Binder changes against a cobalamin-binding protein: worked problems

Target, the cobalamin-binding protein from Bacillota: MEQSNRHVQLFLDTLLTMDRIGSEKVLREVAAQQQSFEAVEQVITETLTIIGDGWEAGDYSLSQIYMSGVICEEIIERMLPEFRMVRKNSSKIGIGVLIDNHALGKRIVKAVVQAEGFEIFDFGHGLSVDEMVEKTTAYHIDVLLVSTLMLPSALKVKEIREQFDQRGLTTRLIVGGAPFRFDSHLWQEVGADADGKNATAVISIIERLVAKQ
Starting design, a 74-residue minibinder: SKQIEKWIKQIEQLLEDLKEFKKQGLVDEDHVEDVRSFLEFFKEKSKTKSVEDMRKIMFYEFKDYGERILNGDF

Predicted starting complex, target first:
């Protein structure tokens, strides 16, 4: 109990100084002692809450919040697959950011999907509709996760659906990002098969969509 | 509003900090472009959204960041 408070304080200190090596060492010590990624998630959550509250209070800069998130995402991406025991799944998942360049959070979904045994292909960001469709075809993607930031980008998902239909592709579309969070009906309007609200929901949706094929 | 302008200035300062961090090798161009893209989004939304709506956007991006990361929002 006092050990976990010590880890939160140590982790906070490493994040506030952008010490990537020290940050990962703290979290790996937590993981080793408790043999649980849940304990790591708890330390991350508590620490990021402290930083967020500190920013709101004027004690920490926006740069400290942003870099803390970047470092946590990098660490989670490296650590999470080590804690999941999964069977291989033959379904192929693609993920990409359509048109926009806001990719924070994509790494976590990728790590979770990989940990559940799916083969996932990361197409990057700034992708055109044509590039998304071509990569989906070339990699034989069964489920495509499309992230967006701007409403005009989200509306372009309809063009992906139209091209899938024109080519006879049965690829399922799951959409995410700010436009879909702020308009609960938009995913249906653009012809997606679901919206992904978080990693757990995404896995459940993928399993349901793949099972129906 | 004065609060929205304060948030815009904070994001602008973040962008400048990331440009400097990139020179130091601490981040790459993708991080700079990530924040530049969010700044453009934030400014565009501020033209039509209330302060409370803009607070939700700002807090979701930065304050609720840990929850967003752990939930895997993409």

The structures here are computed models, and every effect on binding is read from a computed judgment of the interface, not from an experiment.

1. Problem: The first candidate makes three changes to the starting design, which is the best design so far: K45→E on helix 2, and F62→I and Y65→R on helix 3. K45 touches nothing on the target. F62 sits against target L62 and I65, and Y65 lies against target G69 and L104. If the design takes on all three, which way does predicted binding move? Solution: Upward, most likely, by a plain margin, so all three changes are carried forward. I62 keeps both of the old contacts and adds target W55. R65 now lies along target Y66 and G69 and forms a salt bridge with E73. That pairing of opposite charges is a likely source of the gain, though the three changes are not separated, and E45 still touches nothing.

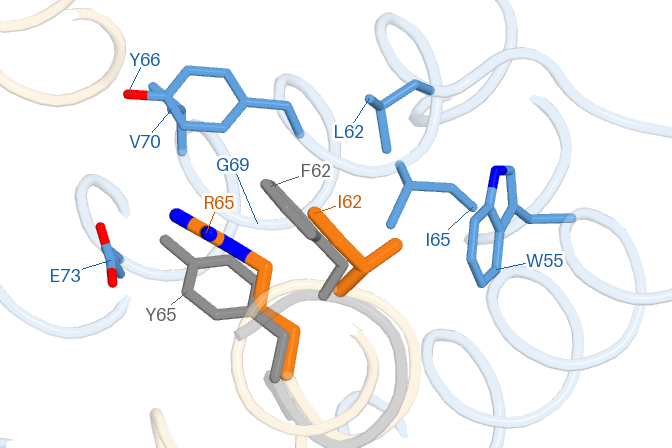
Y65→R and F62→I on the binder (old side chains gray, new ones orange), with target residues W55, L62, I65, Y66, G69, V70 and E73 in blue. Only one of the repeated predictions is pictured each time, with dashes for its possible hydrogen bonds; a bond that most other predictions lack is treated as absent in the text.

2. Problem: The next candidate pairs F21→Y on helix 1 with D30→E at the start of helix 2. F21 rests on target M18, S63 and M67, while D30 touches target A103 and L104. For predicted binding to the target, is this an upgrade or a downgrade? Solution: A downgrade, as modelled, so neither change is kept. Y21 still meets M18 and M67 but loses S63, and E30 has no lasting contact, even though it keeps the negative charge. The binder's W7 and Q10 pick up target W55, which evidently does not compensate. The contact lost at both changed positions is the likeliest reason.

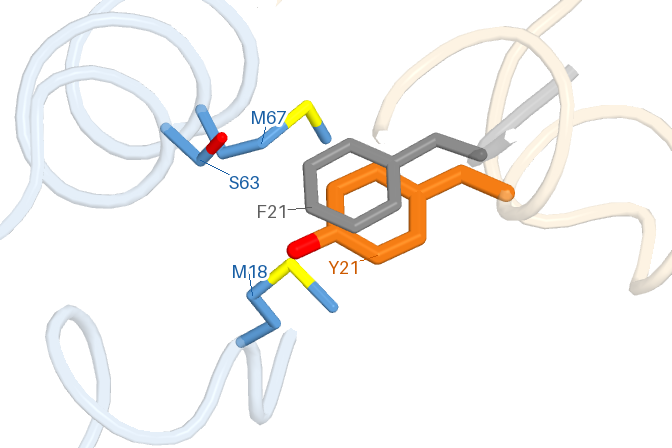
F21→Y on the binder, with target residues M18, S63 and M67.

3. Problem: Now three changes arrive together: L14→M on helix 1, E44→D on helix 2 and F74→V in the tail. L14 covers target L62, S63 and Y66. E44 touches target M150. F74 is buried among target V109, L145, V146, S147, I174, V175, G176, G196 and V202, and its backbone hydrogen-bonds to S147. How does the candidate compare with the best design so far in predicted affinity? Solution: It matches it closely, and the best design stays as it was. M14 and D44 keep their predecessors' contacts. V74 keeps the backbone bond but reaches only L145, S147, G176 and G196. Perhaps a new salt bridge between the binder's E61 and target R181 offsets the smaller side chain.

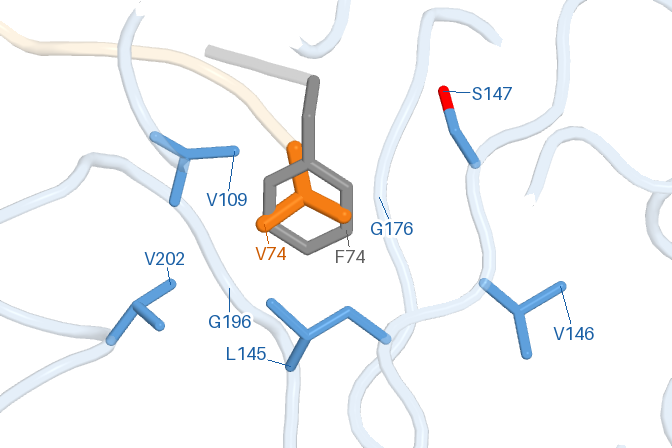
F74→V on the binder, with target residues V109, L145, V146, S147, G176, G196 and V202.

4. Problem: This candidate combines F41→W on helix 2, L70→G near the end of helix 3 and F74→Y in the tail. F41 lies on target L149, M150 and A178. L70 touches target E41, I44 and T45. F74 fills the same greasy pocket as before. Does the trio enhance predicted binding? Solution: No, the model expects weaker binding, and the changes are dropped. W41 keeps L149 and M150 but trades A178 for D100 and N101. Y74 gains a hydrogen bond to H102 yet loses several hydrophobic neighbors. G70 is left with only marginal contact, probably because glycine has no side chain to offer. Which change costs most cannot be told.

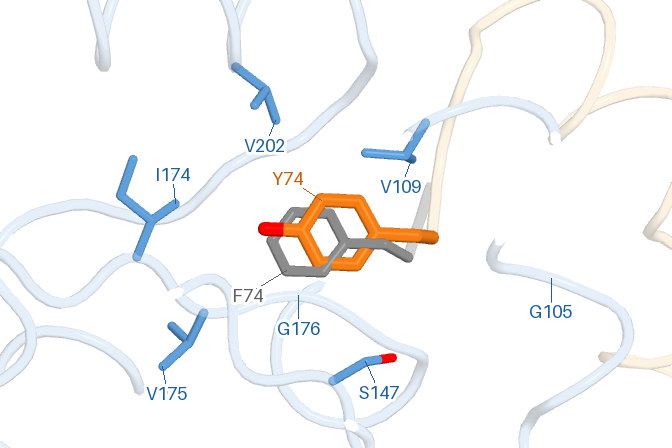
F74→Y on the binder, with target residues G105, V109, S147, I174, V175, G176 and V202.

5. Problem: Two helix 3 positions change here, Y60→V and K63→F. Y60 lies against target R181 and hydrogen-bonds to it. K63 rests on target G52, D53 and E56 and forms salt bridges with both acids. Suppose the best design so far acquires both changes: which direction would predicted binding take? Solution: Downward, most likely, so Y60 and K63 stay. V60 touches nothing lasting, and F63 has only W55. An uncharged phenylalanine cannot pair with D53 and E56, which probably accounts for part of the loss.

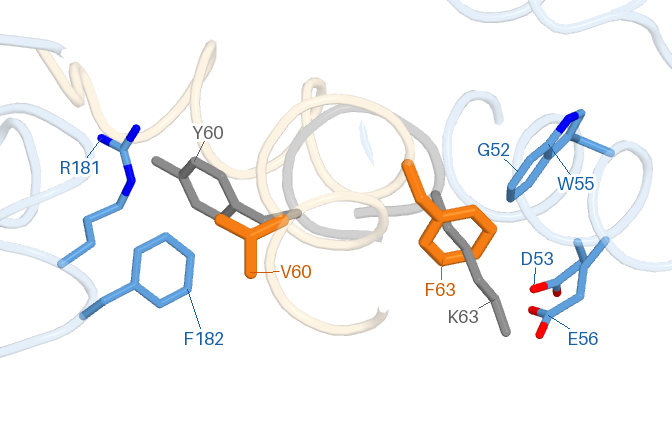
K63→F and Y60→V on the binder, with target residues G52, D53, W55, E56, R181 and F182.

6. Problem: The changes are L26→Q in the loop after helix 1, D30→Q on helix 2 and G72→Y in the tail. L26 touches target M18, and its backbone hydrogen-bonds to R20. D30 sits by target A103 and L104. G72 only grazes target I108, V109 and A199. Is the result an upgrade or a downgrade in predicted binding? Solution: A downgrade, and none of the three is kept. Yet Y72 gains a hydrogen bond to E41 and contact with I108, V112 and A199, while Q26 adds a side-chain hydrogen bond to R20. Q30 loses L104, and the binder's Y60 loses its hydrogen bond to R181. The contacts do not settle the matter; added contact is evidently no guarantee of a better prediction.

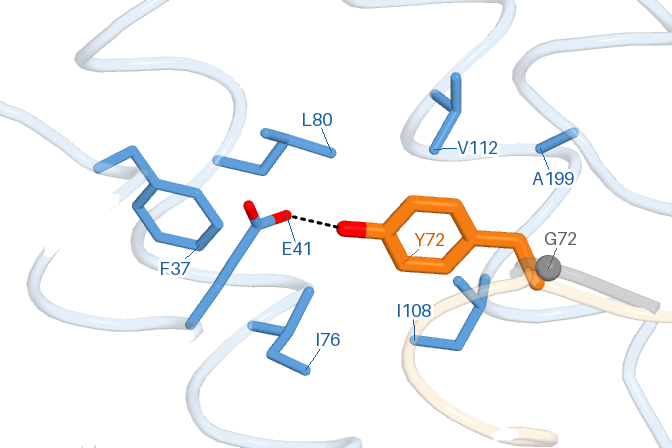
G72→Y on the binder, with target residues F37, E41, I76, L80, I108, V112 and A199.

7. Problem: V27→Q, in the loop before helix 2, comes with K63→R on helix 3. V27 covers target M67. K63 again holds target D53 and E56 by salt bridges and rests on G52. How would this candidate compare with the best design so far in predicted affinity? Solution: It falls short, so both residues stay as they were. Q27 still meets M67. R63 keeps its positive charge, its contact with G52 and its salt bridge with E56, but not the one with D53. That missing charge pair may matter, though a polar side chain against M67 could contribute too.

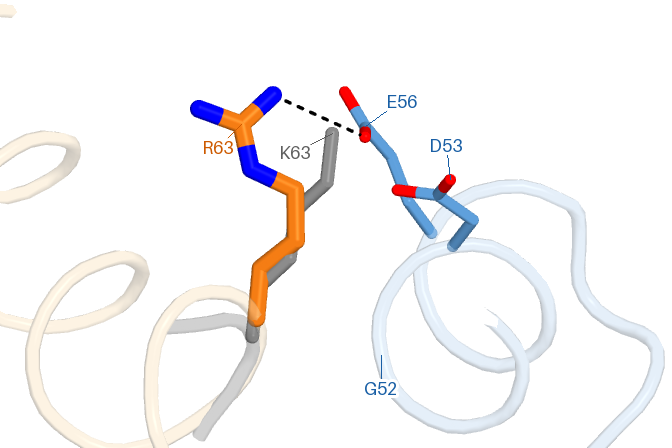
K63→R on the binder, with target residues G52, D53 and E56.

8. Problem: On helix 1, L14→A shrinks one side chain while F21→W enlarges another. L14 lies on target L62, S63 and Y66, and F21 on target M18, S63 and M67. Does the pair enhance predicted binding? Solution: No, predicted binding is essentially unaltered, and the best design stays in place. A14 keeps L62 and Y66, and W21 keeps all three of its neighbors. With so much contact preserved, a flat result is unsurprising, although a small loss at one position could be hiding a small gain at the other.

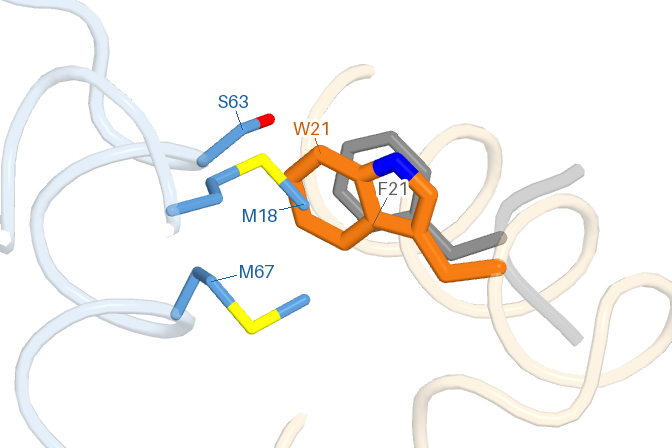
F21→W on the binder, with target residues M18, S63 and M67.

9. Problem: This candidate carries D17→A on helix 1 and both M58→W and L70→A on helix 3. D17 hydrogen-bonds to target S63, M58 lies on target W55 and L62, and L70 touches target E41, I44 and T45. With all three in place, where does predicted binding go? Solution: Downward, most likely, and the changes are discarded. A17 cannot make the hydrogen bond, W58 keeps W55 but loses L62, and A70 no longer reaches the target. Each position gives something up, so the loss probably has more than one source.

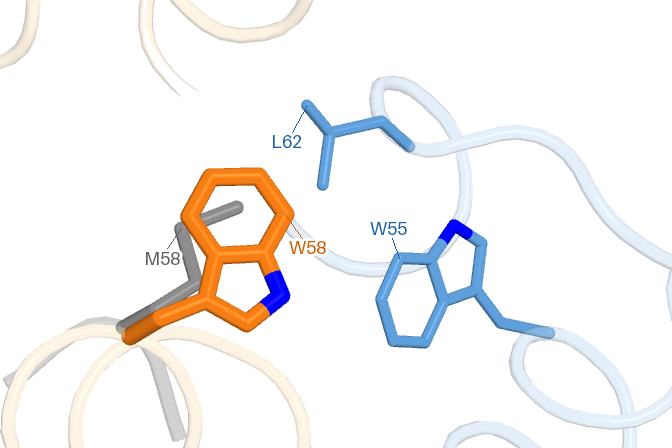
M58→W on the binder, with target residues W55 and L62.

10. Problem: S37→A and F41→E both fall on helix 2. S37 makes only slight contact with target N101, H102 and L149, whereas F41 lies on target L149, M150 and A178. Upgrade or downgrade, by the model's estimate? Solution: A downgrade, so S37 and F41 remain. E41 holds on to M150 alone and comes close to target D100, another acid. Like charges repel, which likely hurts. A37 has little contact to lose, but its share is not isolated.

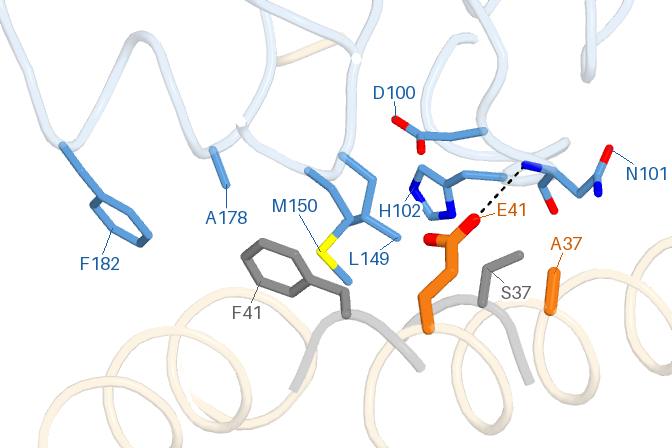
F41→E and S37→A on the binder, with target residues D100, N101, H102, L149, M150, A178 and F182.

11. Problem: L26→K in the loop and E44→K on helix 2 join F74→Y in the tail. L26 touches target M18, with a backbone hydrogen bond to R20. E44 rests on target M150, and F74 sits in its hydrophobic pocket. How does this candidate's predicted affinity compare with that of the best design so far? Solution: It falls short, and nothing is carried forward. K26 keeps its predecessor's contacts. Y74 keeps most of the pocket and adds side-chain hydrogen bonds to the backbone of V175 and G196. K44 loses M150, a possible cost, but the contacts do not fully explain the result.

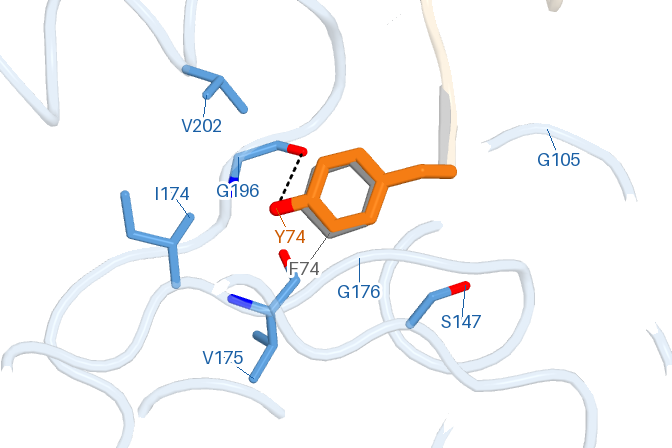
F74→Y on the binder, with target residues G105, S147, I174, V175, G176, G196 and V202.

12. Problem: Helix 3 changes at two positions, Y60→F and I62→T. Y60 touches and hydrogen-bonds to target R181, and I62 lies on target W55, L62 and I65. Does the candidate enhance predicted binding? Solution: Yes, plainly, according to the model, and both changes join the best design. F60 still rests on R181 without the hydrogen bond, and T62 keeps W55 and I65 but not L62. Elsewhere, the binder's W7 and Q10 regain target W55, while D34 loses its contacts with H102, A103 and L104. The return of W55 may help, but this mixed picture does not truly explain the gain.

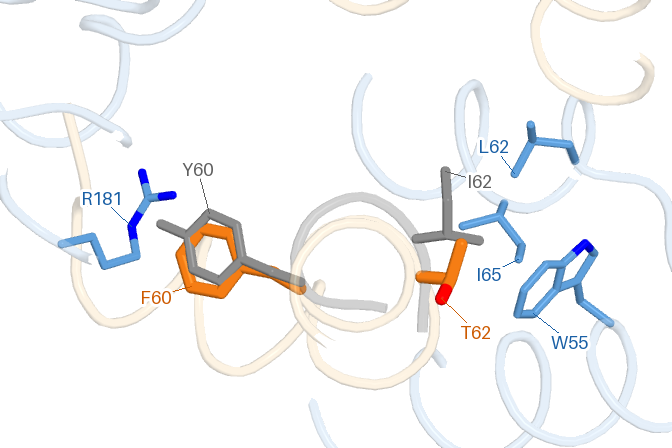
I62→T and Y60→F on the binder, with target residues W55, L62, I65 and R181.

13. Problem: The changes are F21→A on helix 1 and K63→I and N71→P on helix 3. F21 lies on target M18 and M67. K63 has its salt bridges with target D53 and E56. N71 sits by target N198 and shares a backbone hydrogen bond with A199. What happens to predicted binding if all three go in? Solution: It moves sharply downward, most likely, and the best design is unchanged. A21 touches nothing lasting, I63 meets G52 and W55 without any charge pairing, and P71 loses the backbone bond. New salt bridges from the binder's D28 and D30 to target R107 do not make up for it. Losing three anchors at once is the probable cause.

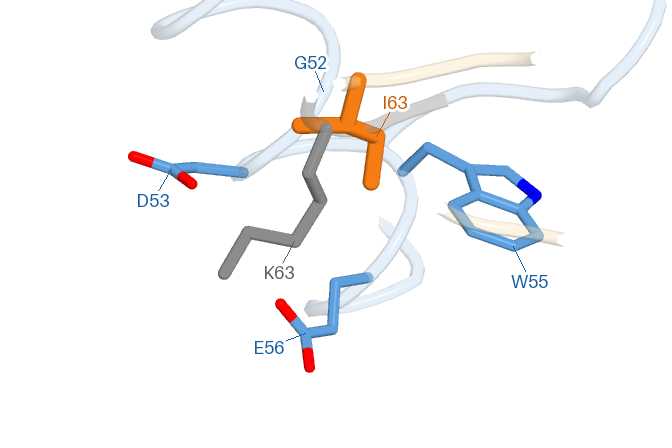
K63→I on the binder, with target residues G52, D53, W55 and E56.

14. Problem: R65→A and I69→V both shorten side chains on helix 3. R65 lies on target Y66 and G69, and I69 on target G69 and E73. Is the pair an upgrade or a downgrade? Solution: A large downgrade, as predicted, so R65 and I69 stay. A65 has only a glancing touch on L48, and V69 only slight ones on T45, L48 and I108. Smaller side chains probably reach too little of this surface, though the two effects cannot be separated.

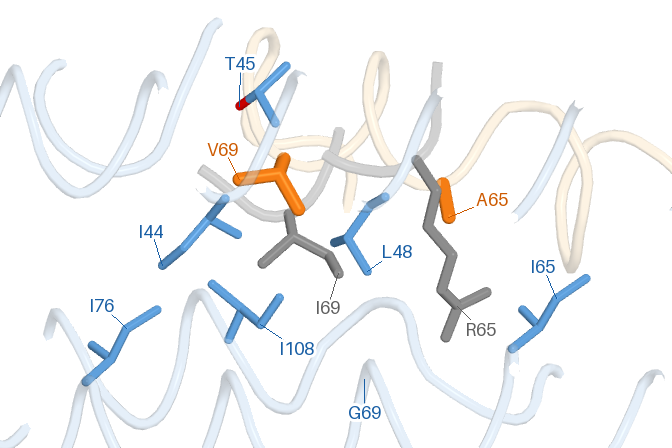
I69→V and R65→A on the binder, with target residues I44, T45, L48, I65, G69, I76 and I108.

15. Problem: V27→P in the loop is paired with F41→Q on helix 2. V27 covers target M67, and F41 lies on target L149, M150 and A178. How does the candidate compare with the best design so far in predicted affinity? Solution: It falls far short, and neither change is kept. P27 still meets M67, but neighboring L26 loses its backbone hydrogen bond to R20. Q41 barely reaches L149. Polar glutamine is probably a poor substitute for phenylalanine on this greasy patch, though the proline may share the blame.

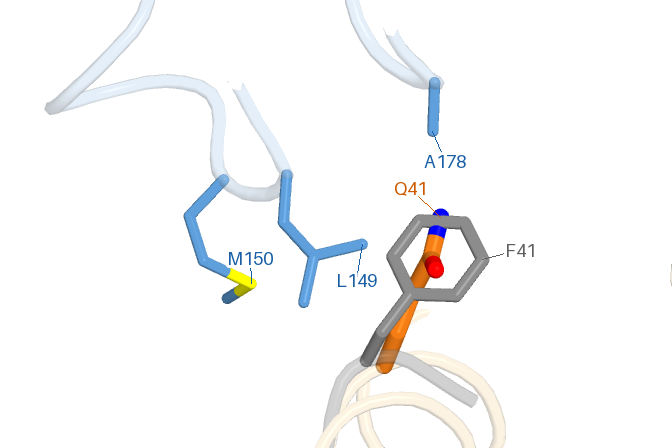
F41→Q on the binder, with target residues L149, M150 and A178.

The overall best is therefore the candidate from problem 12: the starting design with K45→E, Y60→F, F62→T and Y65→R. Its predicted binding is far better than the start's.

Final design: SKQIEKWIKQIEQLLEDLKEFKKQGLVDEDHVEDVRSFLEFFKEESKTKSVEDMRKIMFFETKDRGERILNGDF

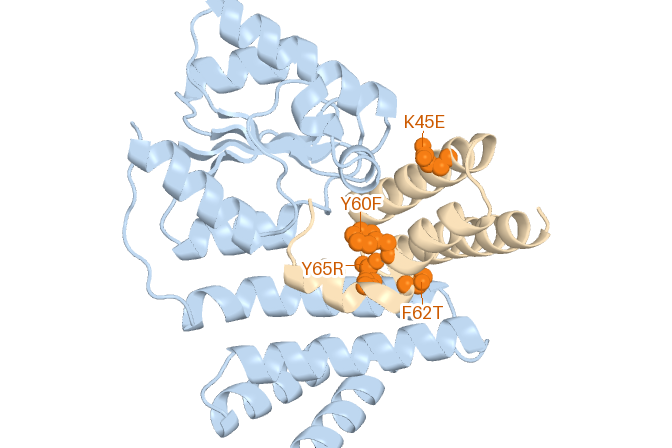
The whole final complex, with the target pale blue, the binder pale orange and the side chains that differ from the start shown as orange spheres.

What does this target want from a binder? The predictions favor a lysine at 63, facing target D53 and E56: phenylalanine, arginine and isoleucine all appear in weaker candidates, so positive charge alone may not suffice. They favor phenylalanine at 41, against L149, M150 and A178, since tryptophan, glutamate and glutamine all accompany losses. At 74, the pocket around V109, L145 and V175 suits a hydrophobic side chain; valine comes through level, while tyrosine is in two weaker candidates.

Along helix 3, arginine at 65 looks useful beside Y66 and G69, although its early salt bridge with E73 is absent from the final model. Phenylalanine at 60 and threonine at 62 arrive together in a gain, so their shares are unknown. Leucine at 70 seems worth keeping over glycine or alanine. On helix 1, position 21 favors a large aromatic: tryptophan holds level, while tyrosine and alanine sit in weaker candidates. Position 14 looks tolerant.

What to avoid, on these predictions, is an acid at 41 near D100, the loss of positive charge opposite D53 and E56, and trimming the side chains of helix 3 that reach the target. Most changes were tested in company, so these are leanings, not rules.